Mutations in a minibinder against a dsDNA-mimic protein

The target is a dsDNA-mimic protein from Bacillaceae. Its site is mostly helical, with neighboring loops and strands, and mixes aromatic and aliphatic side chains with charged ones, mainly glutamates.

Target sequence: MVDELRKVTQFTFHSEIDLLDFTAFPQVLDLSITMFSMDRDANEVFGEESRSDEFAGSFTISEEINYNYLSEEEEDAFWEFYEENEEVEEAEHKAIASWFYSCWLEAGGSSIKLPSYFSFHDHDLCLDLHQNKWISDDDKWFE

Starting binder, 64 residues: RRRREEEEEEEEEIEEEIELYELAIPLLEFKKSITGNPENKNILQDMIDSTREIIRRLERRLRQ

Backbone model:
């Protein structure tokens, strides 16, 4: 993950990009993280085919981590853990966000000039990476 | 008196946050134990290490 984030620090971003949106897609049995290049109207910015010197579109930060090859006993234990601990999903999300932030810093993400955010898909809050502060997801569009 | 109540509330909030991060560790250890892919084990270990670091920082704040 740090290596992929380090590549992002070297990108020359398309001029229409207003912010970077790092979105995590957590599932109980897998996780992926993708960076989206966004404008302030919440549209993804795509590059022109004839211009290879500017980055636009999406970039995979972390490939899917999955656990699909579990025994029936392992699956039962896994789901039982979630049922017995109502706060565990929140706890897992906190751990993932902390891990992402640490990797983003290690990769030199603070050198990226674009406003940059990390969020879990369909959640109301996002992490403002430059400020290390959770804000409403709606607020990232109003700079 | 009022100030003391605010300090006690802050300490309780920090303790609750520590409990949440501590809950994440056995889950991540379990996921690591059932993952066959070495790269995924390393990612899960990195998450565990990061979580322990945060817990350490929160514990220091309680002692201030």
């Amino acid at each position: 993950m740090v290596d992929e984030l380090r590549k992002v620090t070297q990108f020359t971003f398309h001029s229409e990009i207003d912010l970077l949106d790092f979105t995590a897609f957590p599932q109980v049995l897998d996780l992926s993280i993708t960076m989206f290049s966004m404008d302030r109207d919440a549209n993804e910015v795509f590059g022109e085919e004839s211009r290879s010197d500017e980055f636009a579109g999406s970039f995979t930060i972390s490939e899917e981590i999955n656990y699909n090859y579990l025994s029936e006993e392992e699956e039962d234990a896994f789901w039982e853990f979630y049922e017995e601990n109502e706060e565990v999903e929140e706890a897992e999300h906190k751990a993932i966000a902390s891990w992402f932030y640490s990797c983003w810093l290690e990769a030199g993400g603070s050198s990226i000039k674009l406003p940059s955010y990390f969020s879990f898909h369909d959640h109301d809050l996002c992490l403002d990476l430059h400020q290390n502060k959770w804000i409403s997801d709606d607020d990232k569009w109003f700079e | 008196r009022r100030r003391r109540e605010e300090e006690e509330e802050e300490e309780e909030e920090i303790e609750e946050e520590i409990e949440l991060y501590e809950l994440a560790i056995p889950l991540l250890e379990f996921k690591k134990s059932i993952t066959g892919n070495p790269e995924n084990k390393n990612i899960l270990q990195d998450m565990i290490d990061s979580t322990r670091e945060i817990i350490r920082r929160l514990e220091r704040r309680l002692r201030q």

The binder meets the site with two helices. The first lies along the target from Ala77 to Ser98, and the second covers target Ile65, Ile96 and Trp99. Structures and outcomes alike are computational: a prediction of the interface, not an assay, decides each verdict. Every trial mutates the best binder so far, called the parent.

Trial 1 is Lys31Gln/Ser50Ala. Binder Lys31 lies against target Tyr67 and Phe78, forms a salt bridge with Glu92, and hydrogen bonds to Tyr82 and the Val28 backbone. Binder Ser50 touches target Trp99. The calculation strongly disfavors the pair. Gln31 keeps only target Phe78 and a hydrogen bond to Glu92, while Ala50 meets target Ser98 and Trp99. Loss of the lysine's polar network is a plausible cause.

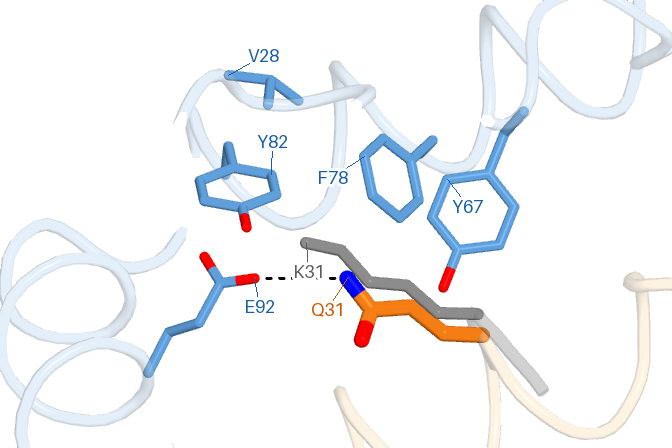
Lys31Gln with target Val28, Tyr67, Phe78, Tyr82 and Glu92, showing the old side chain in gray, the new in orange and target residues in blue. The close-ups each come from a single predicted structure, whose polar contacts are dashed; the text counts only contacts that most of the models share.

Trial 2, Lys31Ile/Ser50Phe, puts hydrophobic residues at the same positions, beside target Glu92 and Trp99 respectively. It is strongly disfavored. Ile31 rests on target Tyr67 and Phe78 but cannot make the lysine's polar bonds, and Phe50 spreads over target Ser98, Trp99 and Ser102. The added packing may fail to repay that loss, or the ring may itself be too large.

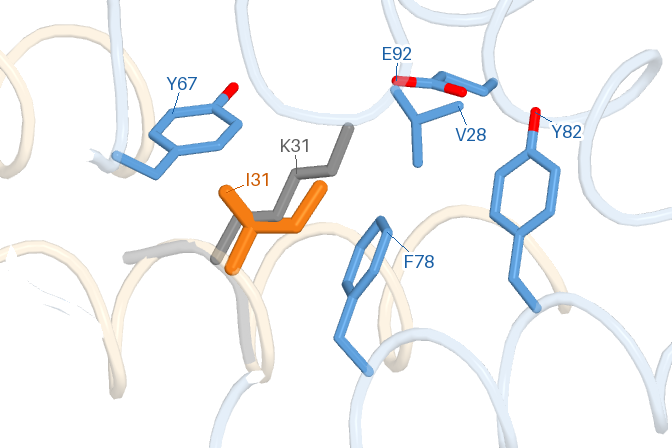
Lys31Ile among target Val28, Tyr67, Phe78, Tyr82 and Glu92.

Trial 3 is Phe30Ile/Leu44Ala. Phe30, in the first helix, sits on target Ala77 and Phe78, and Leu44, in the second, grazes target Tyr67. The calculation sees little difference, so the parent stays. Ile30 packs against target Phe78 and Phe81, and Ala44 has no lasting contact. Another hydrophobic residue apparently serves at position 30, even though binder Lys31 loses its hydrogen bond to target Tyr82.

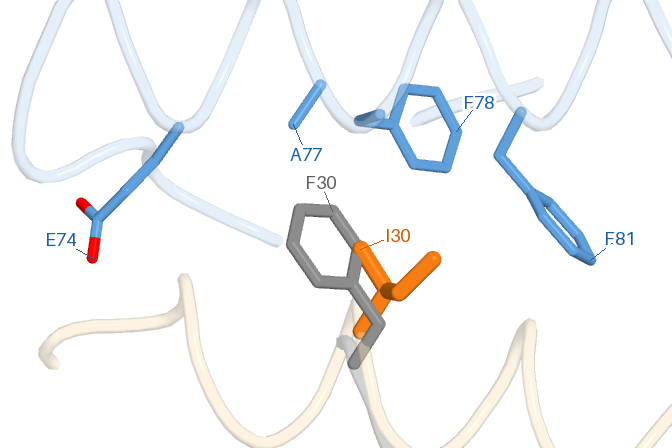
Phe30Ile beside target Glu74, Ala77, Phe78 and Phe81.

Trial 4 makes Tyr21Lys/Leu23Lys in the first helix. Tyr21 leans on target Lys94 and hydrogen bonds to Ser98, while Leu23 covers target Asn85, Glu87, Val88 and Ala91. The variant is disfavored by a wide margin. Lys21 still bonds to target Ser98 and Lys23 forms a salt bridge with target Glu87, but the packing at both positions is gone. Polar contacts seem a poor substitute for it.

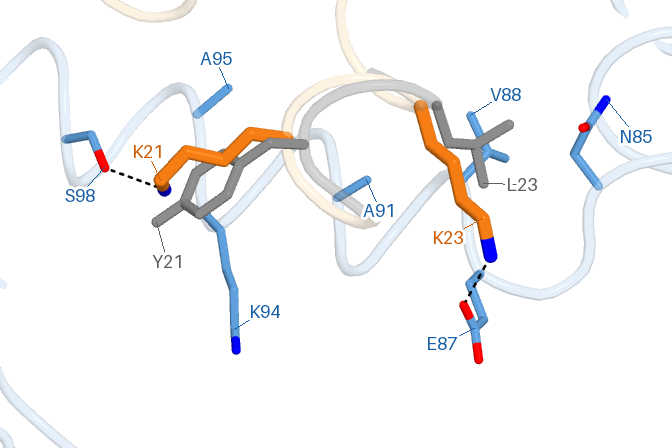
Tyr21Lys/Leu23Lys with target Glu87, Val88, Ala91, Lys94 and Ser98.

Trial 5, Asp46Pro/Ile54Arg, changes second-helix residues that only brush target Trp99 and Ser98 respectively. The calculation disfavors it. The new side chains remain just as peripheral, and binder Glu17 loses its salt bridge to target Lys94. The local contacts explain little, though proline lacks a backbone amide hydrogen and may unsettle the helix.

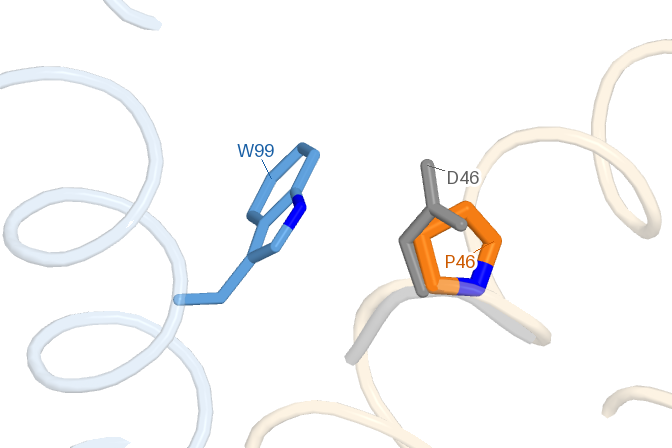
Asp46Pro next to target Trp99.

Trial 6 is Ala24Ile/Leu27Glu, in the first helix. Ala24 faces target Ala91, and Leu27 nestles among target Phe81, Tyr82, Val88 and Glu92. This pair is heavily disfavored, and the binder can no longer be placed reliably. The parent's structure suggests two reasons: Glu27 would bring a negative charge into a largely hydrophobic pocket beside another glutamate, and Ile24 would add bulk where the helices come close.

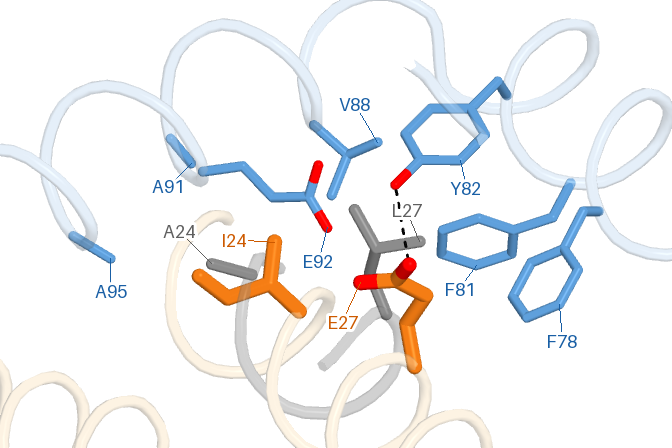
Ala24Ile/Leu27Glu with target Phe81, Tyr82, Val88, Ala91 and Glu92.

Trial 7 is Glu17Asp/Arg57Met. Glu17, in the first helix, pairs with target Lys94, whereas Arg57, in the second, has no persistent partner on the target. The result is about level with the parent, which is kept. Asp17 preserves the salt bridge and Met57 stays off the interface, suggesting that either acid will do at position 17.

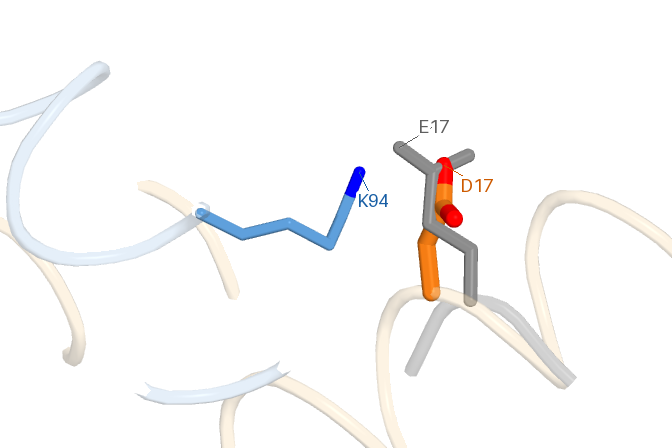
Glu17Asp beside target Lys94.

Trial 8 makes Asn40Asp/Thr51Ile in the second helix, where Asn40 rests on target Ile65 and Thr51 skims target Ala95. It is disfavored by the calculation. Asp40 keeps its contact and Ile51 packs more fully on target Ala95, so the contacts do not explain the decline. Extra negative charge near an acidic target loop could contribute, as could bulk at position 51.

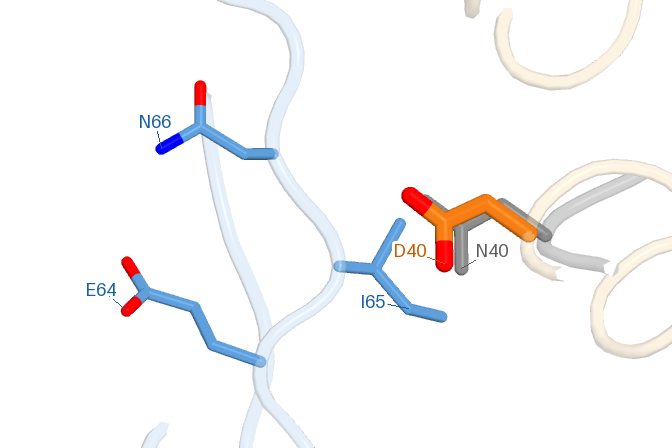
Asn40Asp with target Glu64, Ile65 and Asn66.

Trial 9 is Ile34Leu/Ser50Val. Ile34, at the end of the first helix, touches target Leu70, and Ser50 lies on target Trp99. The calculation favors this variant, and it becomes the parent. Leu34 reaches target Glu74 and Phe78 as well as Leu70, while Val50 covers target Ser98, Trp99 and Ser102. Broader nonpolar packing is the likely gain, though neither mutation can be credited alone.

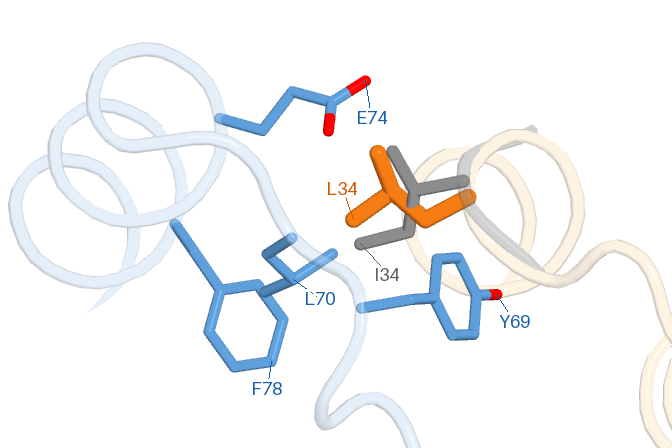
Ile34Leu among target Tyr69, Leu70, Glu74 and Phe78.

Trial 10 is Leu23Tyr/Asp46Glu. In this parent, Leu23 contacts target Glu87, Val88 and Ala91, and Asp46 lightly touches target Trp99. The change is strongly disfavored. Tyr23 loses target Val88 while keeping its other neighbors, and Glu46 gains a hydrogen bond to target Trp99. A flat ring may fit this patch less well than branched leucine does.

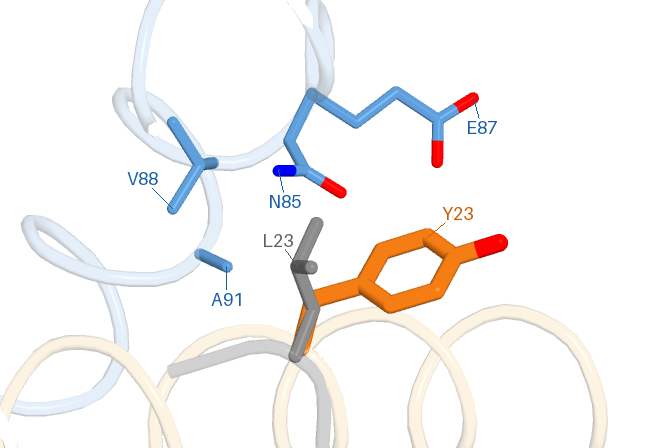
Leu23Tyr with target Asn85, Glu87, Val88 and Ala91.

Trial 11 is Ile43Thr/Thr51Ser, in the second helix. Ile43 lies against target Ile65 and Trp99, and Thr51 just reaches target Ala95. The pair is favored and is carried forward with Leu34 and Val50. Both smaller residues keep the same partners, and binder Tyr21 now also packs against target Ser98. Less bulk may let the binder settle better, but the contacts give only a weak explanation.

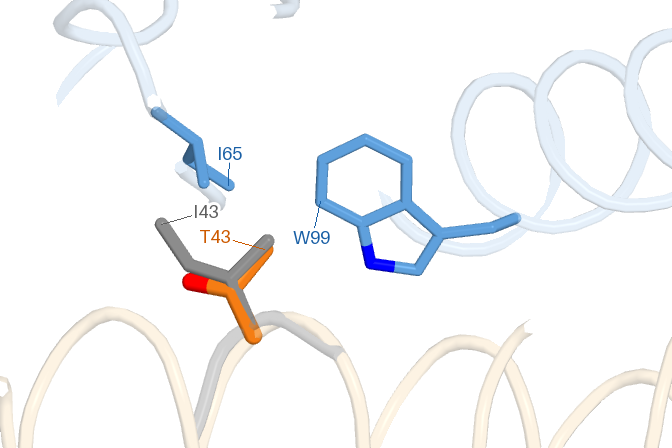
Ile43Thr beside target Ile65 and Trp99.

Trial 12, Glu17Trp/Thr43Ile, replaces the acid paired with target Lys94 and the threonine resting on target Ile65 and Trp99. The calculation disfavors it. Trp17 makes only glancing contact with the lysine, while Ile43 has the same neighbors as threonine. The missing salt bridge, the return to isoleucine, or both could be responsible.

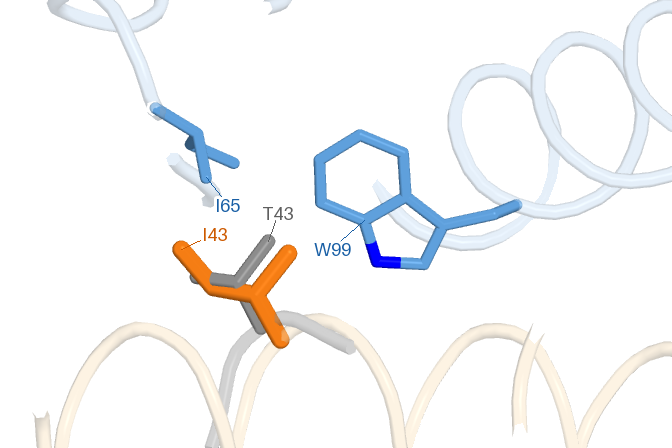
Thr43Ile beside target Ile65 and Trp99.

Trial 13 is Leu20Ser/Ala24Ile. In the first helix, Leu20 spans target Glu87, Glu90, Ala91 and Lys94, and Ala24 sits on target Ala91. The variant is heavily disfavored. Ser20 hardly reaches the target, Ile24 meets target Ala91, Glu92 and Ala95, and binder Tyr21, Lys31 and Leu34 all lose contacts. Removing bulk at one turn and adding it at the next may shift the whole helix.

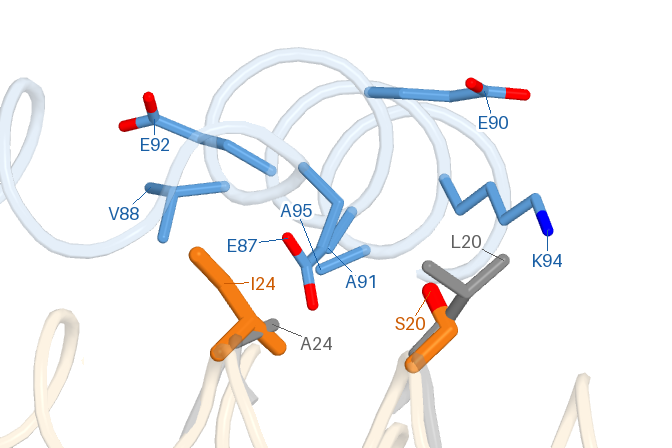
Leu20Ser/Ala24Ile with target Glu87, Glu90, Ala91, Glu92, Lys94 and Ala95.

Trial 14 is Ala24Tyr/Thr35Ile. Ala24 abuts target Ala91, and Thr35, in the loop between the binder's helices, hydrogen bonds to target Tyr69. The calculation strongly disfavors the pair and finds no dependable arrangement of the complex. Tyrosine is probably too large for alanine's space, and isoleucine has no hydroxyl to maintain the loop's bond.

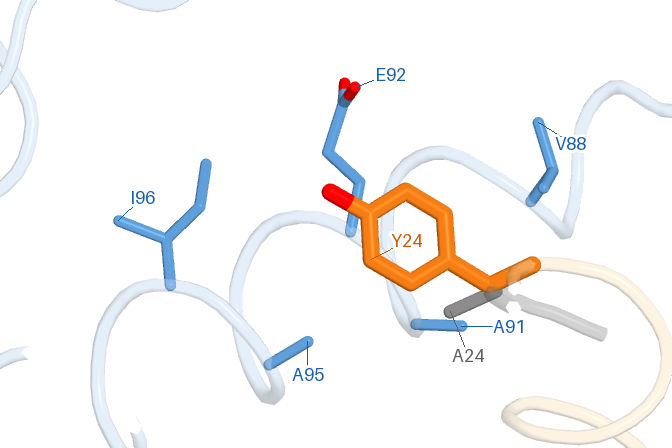
Ala24Tyr with target Val88, Ala91, Glu92, Ala95 and Ile96.

Trial 15 is Tyr21Asp/Ser51Phe. Tyr21 lies across target Lys94 and Ser98, hydrogen bonding to the latter, and Ser51 grazes target Ala95. This variant is disfavored by a large margin, with the binder's position left uncertain. Aspartate would lack the ring's packing surface, and phenylalanine might crowd the second helix against the target.

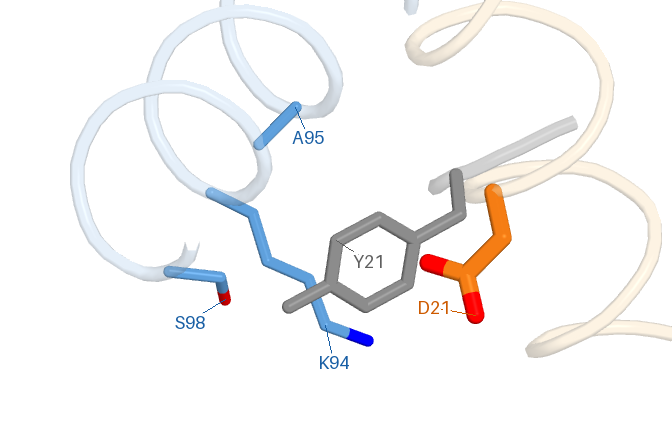
Tyr21Asp with target Lys94, Ala95 and Ser98.

Trial 16, Leu20Ser/Tyr21Asp, changes adjacent binder residues that both lean on target Lys94. It is strongly disfavored, and no trustworthy placement emerges. Short polar residues would leave this part of the target helix uncovered. Each mutation has also fared poorly with a different partner, which suggests that the large side chains matter, although neither is tested alone.

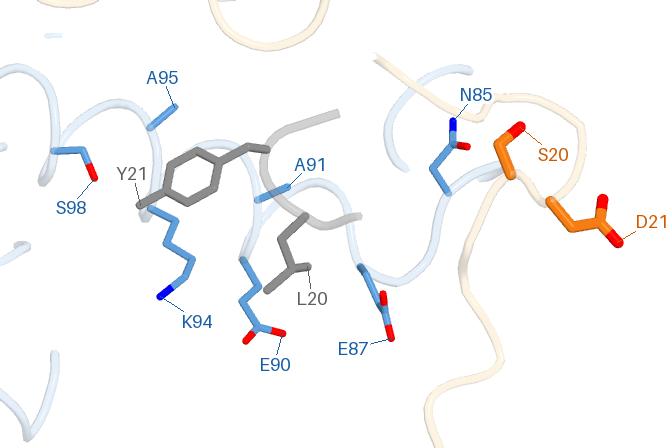
Leu20Ser/Tyr21Asp laid onto the parent's pose, with target Glu87, Glu90, Ala91, Lys94 and Ser98.

Trial 17 is Lys31Glu/Asp46Ser. Lys31 here packs against target Tyr67 and Phe78, has hydrogen bonds with Tyr67 and Tyr82, and pairs with Glu92. Binder Asp46 brushes target Trp99. The calculation disfavors the change. Glu31 touches target Leu29 and sits near the like charge of Glu92, while Ser46 hydrogen bonds to target Trp99. Loss of the lysine's network probably matters more than repulsion, since the neutral replacements accompany larger setbacks, albeit with another parent and other partners.

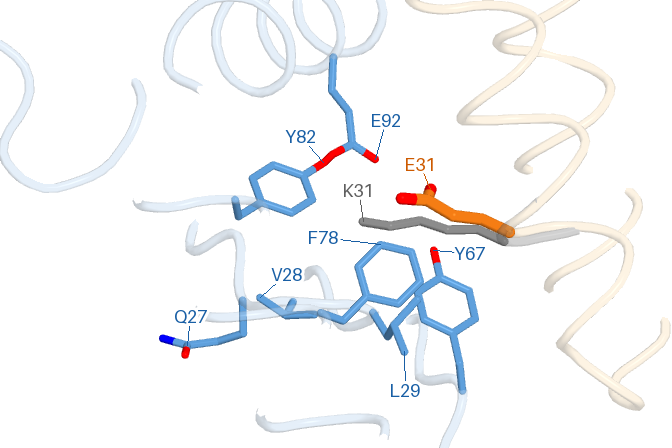
Lys31Glu among target Leu29, Tyr67, Phe78, Tyr82 and Glu92.

Trial 18 makes Asn40Ile/Met47Gln in the second helix. Asn40 touches target Ile65, and Met47 lies against target Ile96 and Trp99. The pair is disfavored. Ile40 keeps its neighbor, but Gln47 loses target Ile96, and some first-helix contacts with target Tyr67 and Ser98 also go. A polar amide likely suits this hydrophobic surface less well than methionine.

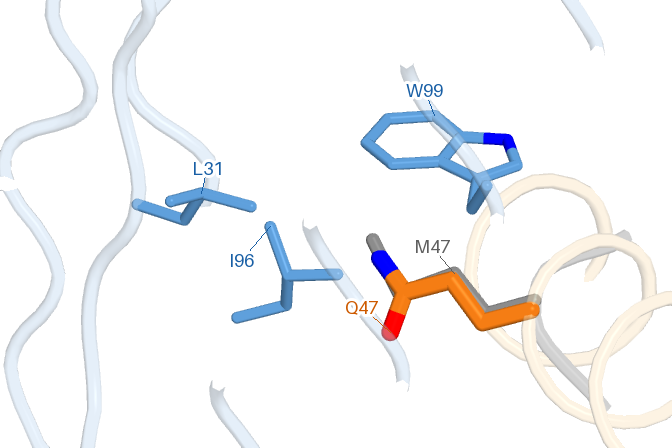
Met47Gln with target Leu31, Ile96 and Trp99.

Trial 19 is Glu17Trp/Leu27Val. Glu17 forms its salt bridge with target Lys94, and Leu27 fills the space among target Phe81, Tyr82, Val88 and Glu92. The variant is disfavored by the calculation. Trp17 packs on the lysine without pairing with its charge, and Val27 falls short of target Tyr82. Either the lost ion pair or an underfilled pocket could account for the result.

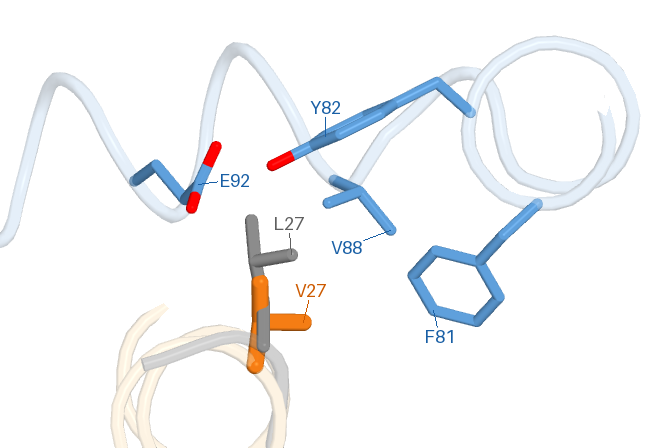
Leu27Val among target Phe81, Tyr82, Val88 and Glu92.

The best design overall comes from trial 11 and carries Ile34Leu/Ile43Thr/Ser50Val/Thr51Ser. The calculation strongly favors it over the starting binder and predicts its interface with confidence.

Final binder: RRRREEEEEEEEEIEEEIELYELAIPLLEFKKSLTGNPENKNTLQDMIDVSREIIRRLERRLRQ

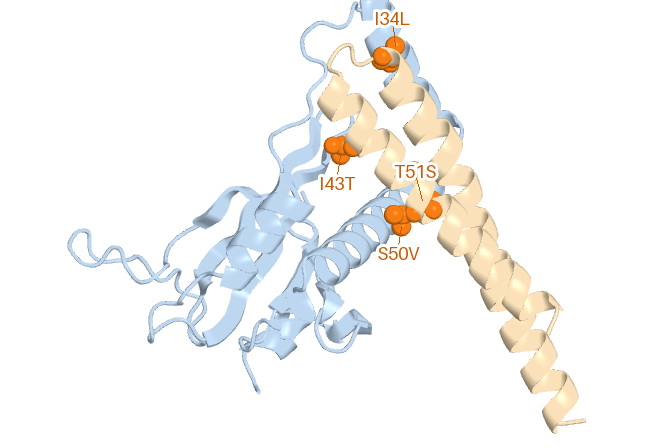
The whole final complex, with the target in pale blue, the binder in pale orange and the side chains that differ from the start as orange spheres.

The predictions favor a binder whose first helix presents a closely fitted hydrophobic face, though the mutations come in pairs and single-position preferences are inferences. That face has leucines at 20 and 23 around target Ala91, tyrosine at 21 over target Lys94 and Ser98, a small alanine at 24, and leucine at 27 reaching target Phe81 and Tyr82. Near target Phe78, position 30 accepts phenylalanine or isoleucine, and leucine at 34 belongs to a favored pair. The preferred charges are lysine at 31, facing target Glu92, and an acid at 17, facing target Lys94.

On the second helix, the predictions favor threonine at 43, methionine at 47 and valine at 50 around target Trp99, with a small serine at 51. They disfavor designs with bulk at 24 or 51, short polar or charged replacements at 20, 21, 23 or 27, tyrosine at 23, valine at 27, glutamine at 47, proline within this helix, or a replacement for binder Lys31. A new hydrogen bond or salt bridge is not enough in these predictions when it comes alongside lost packing on the first helix.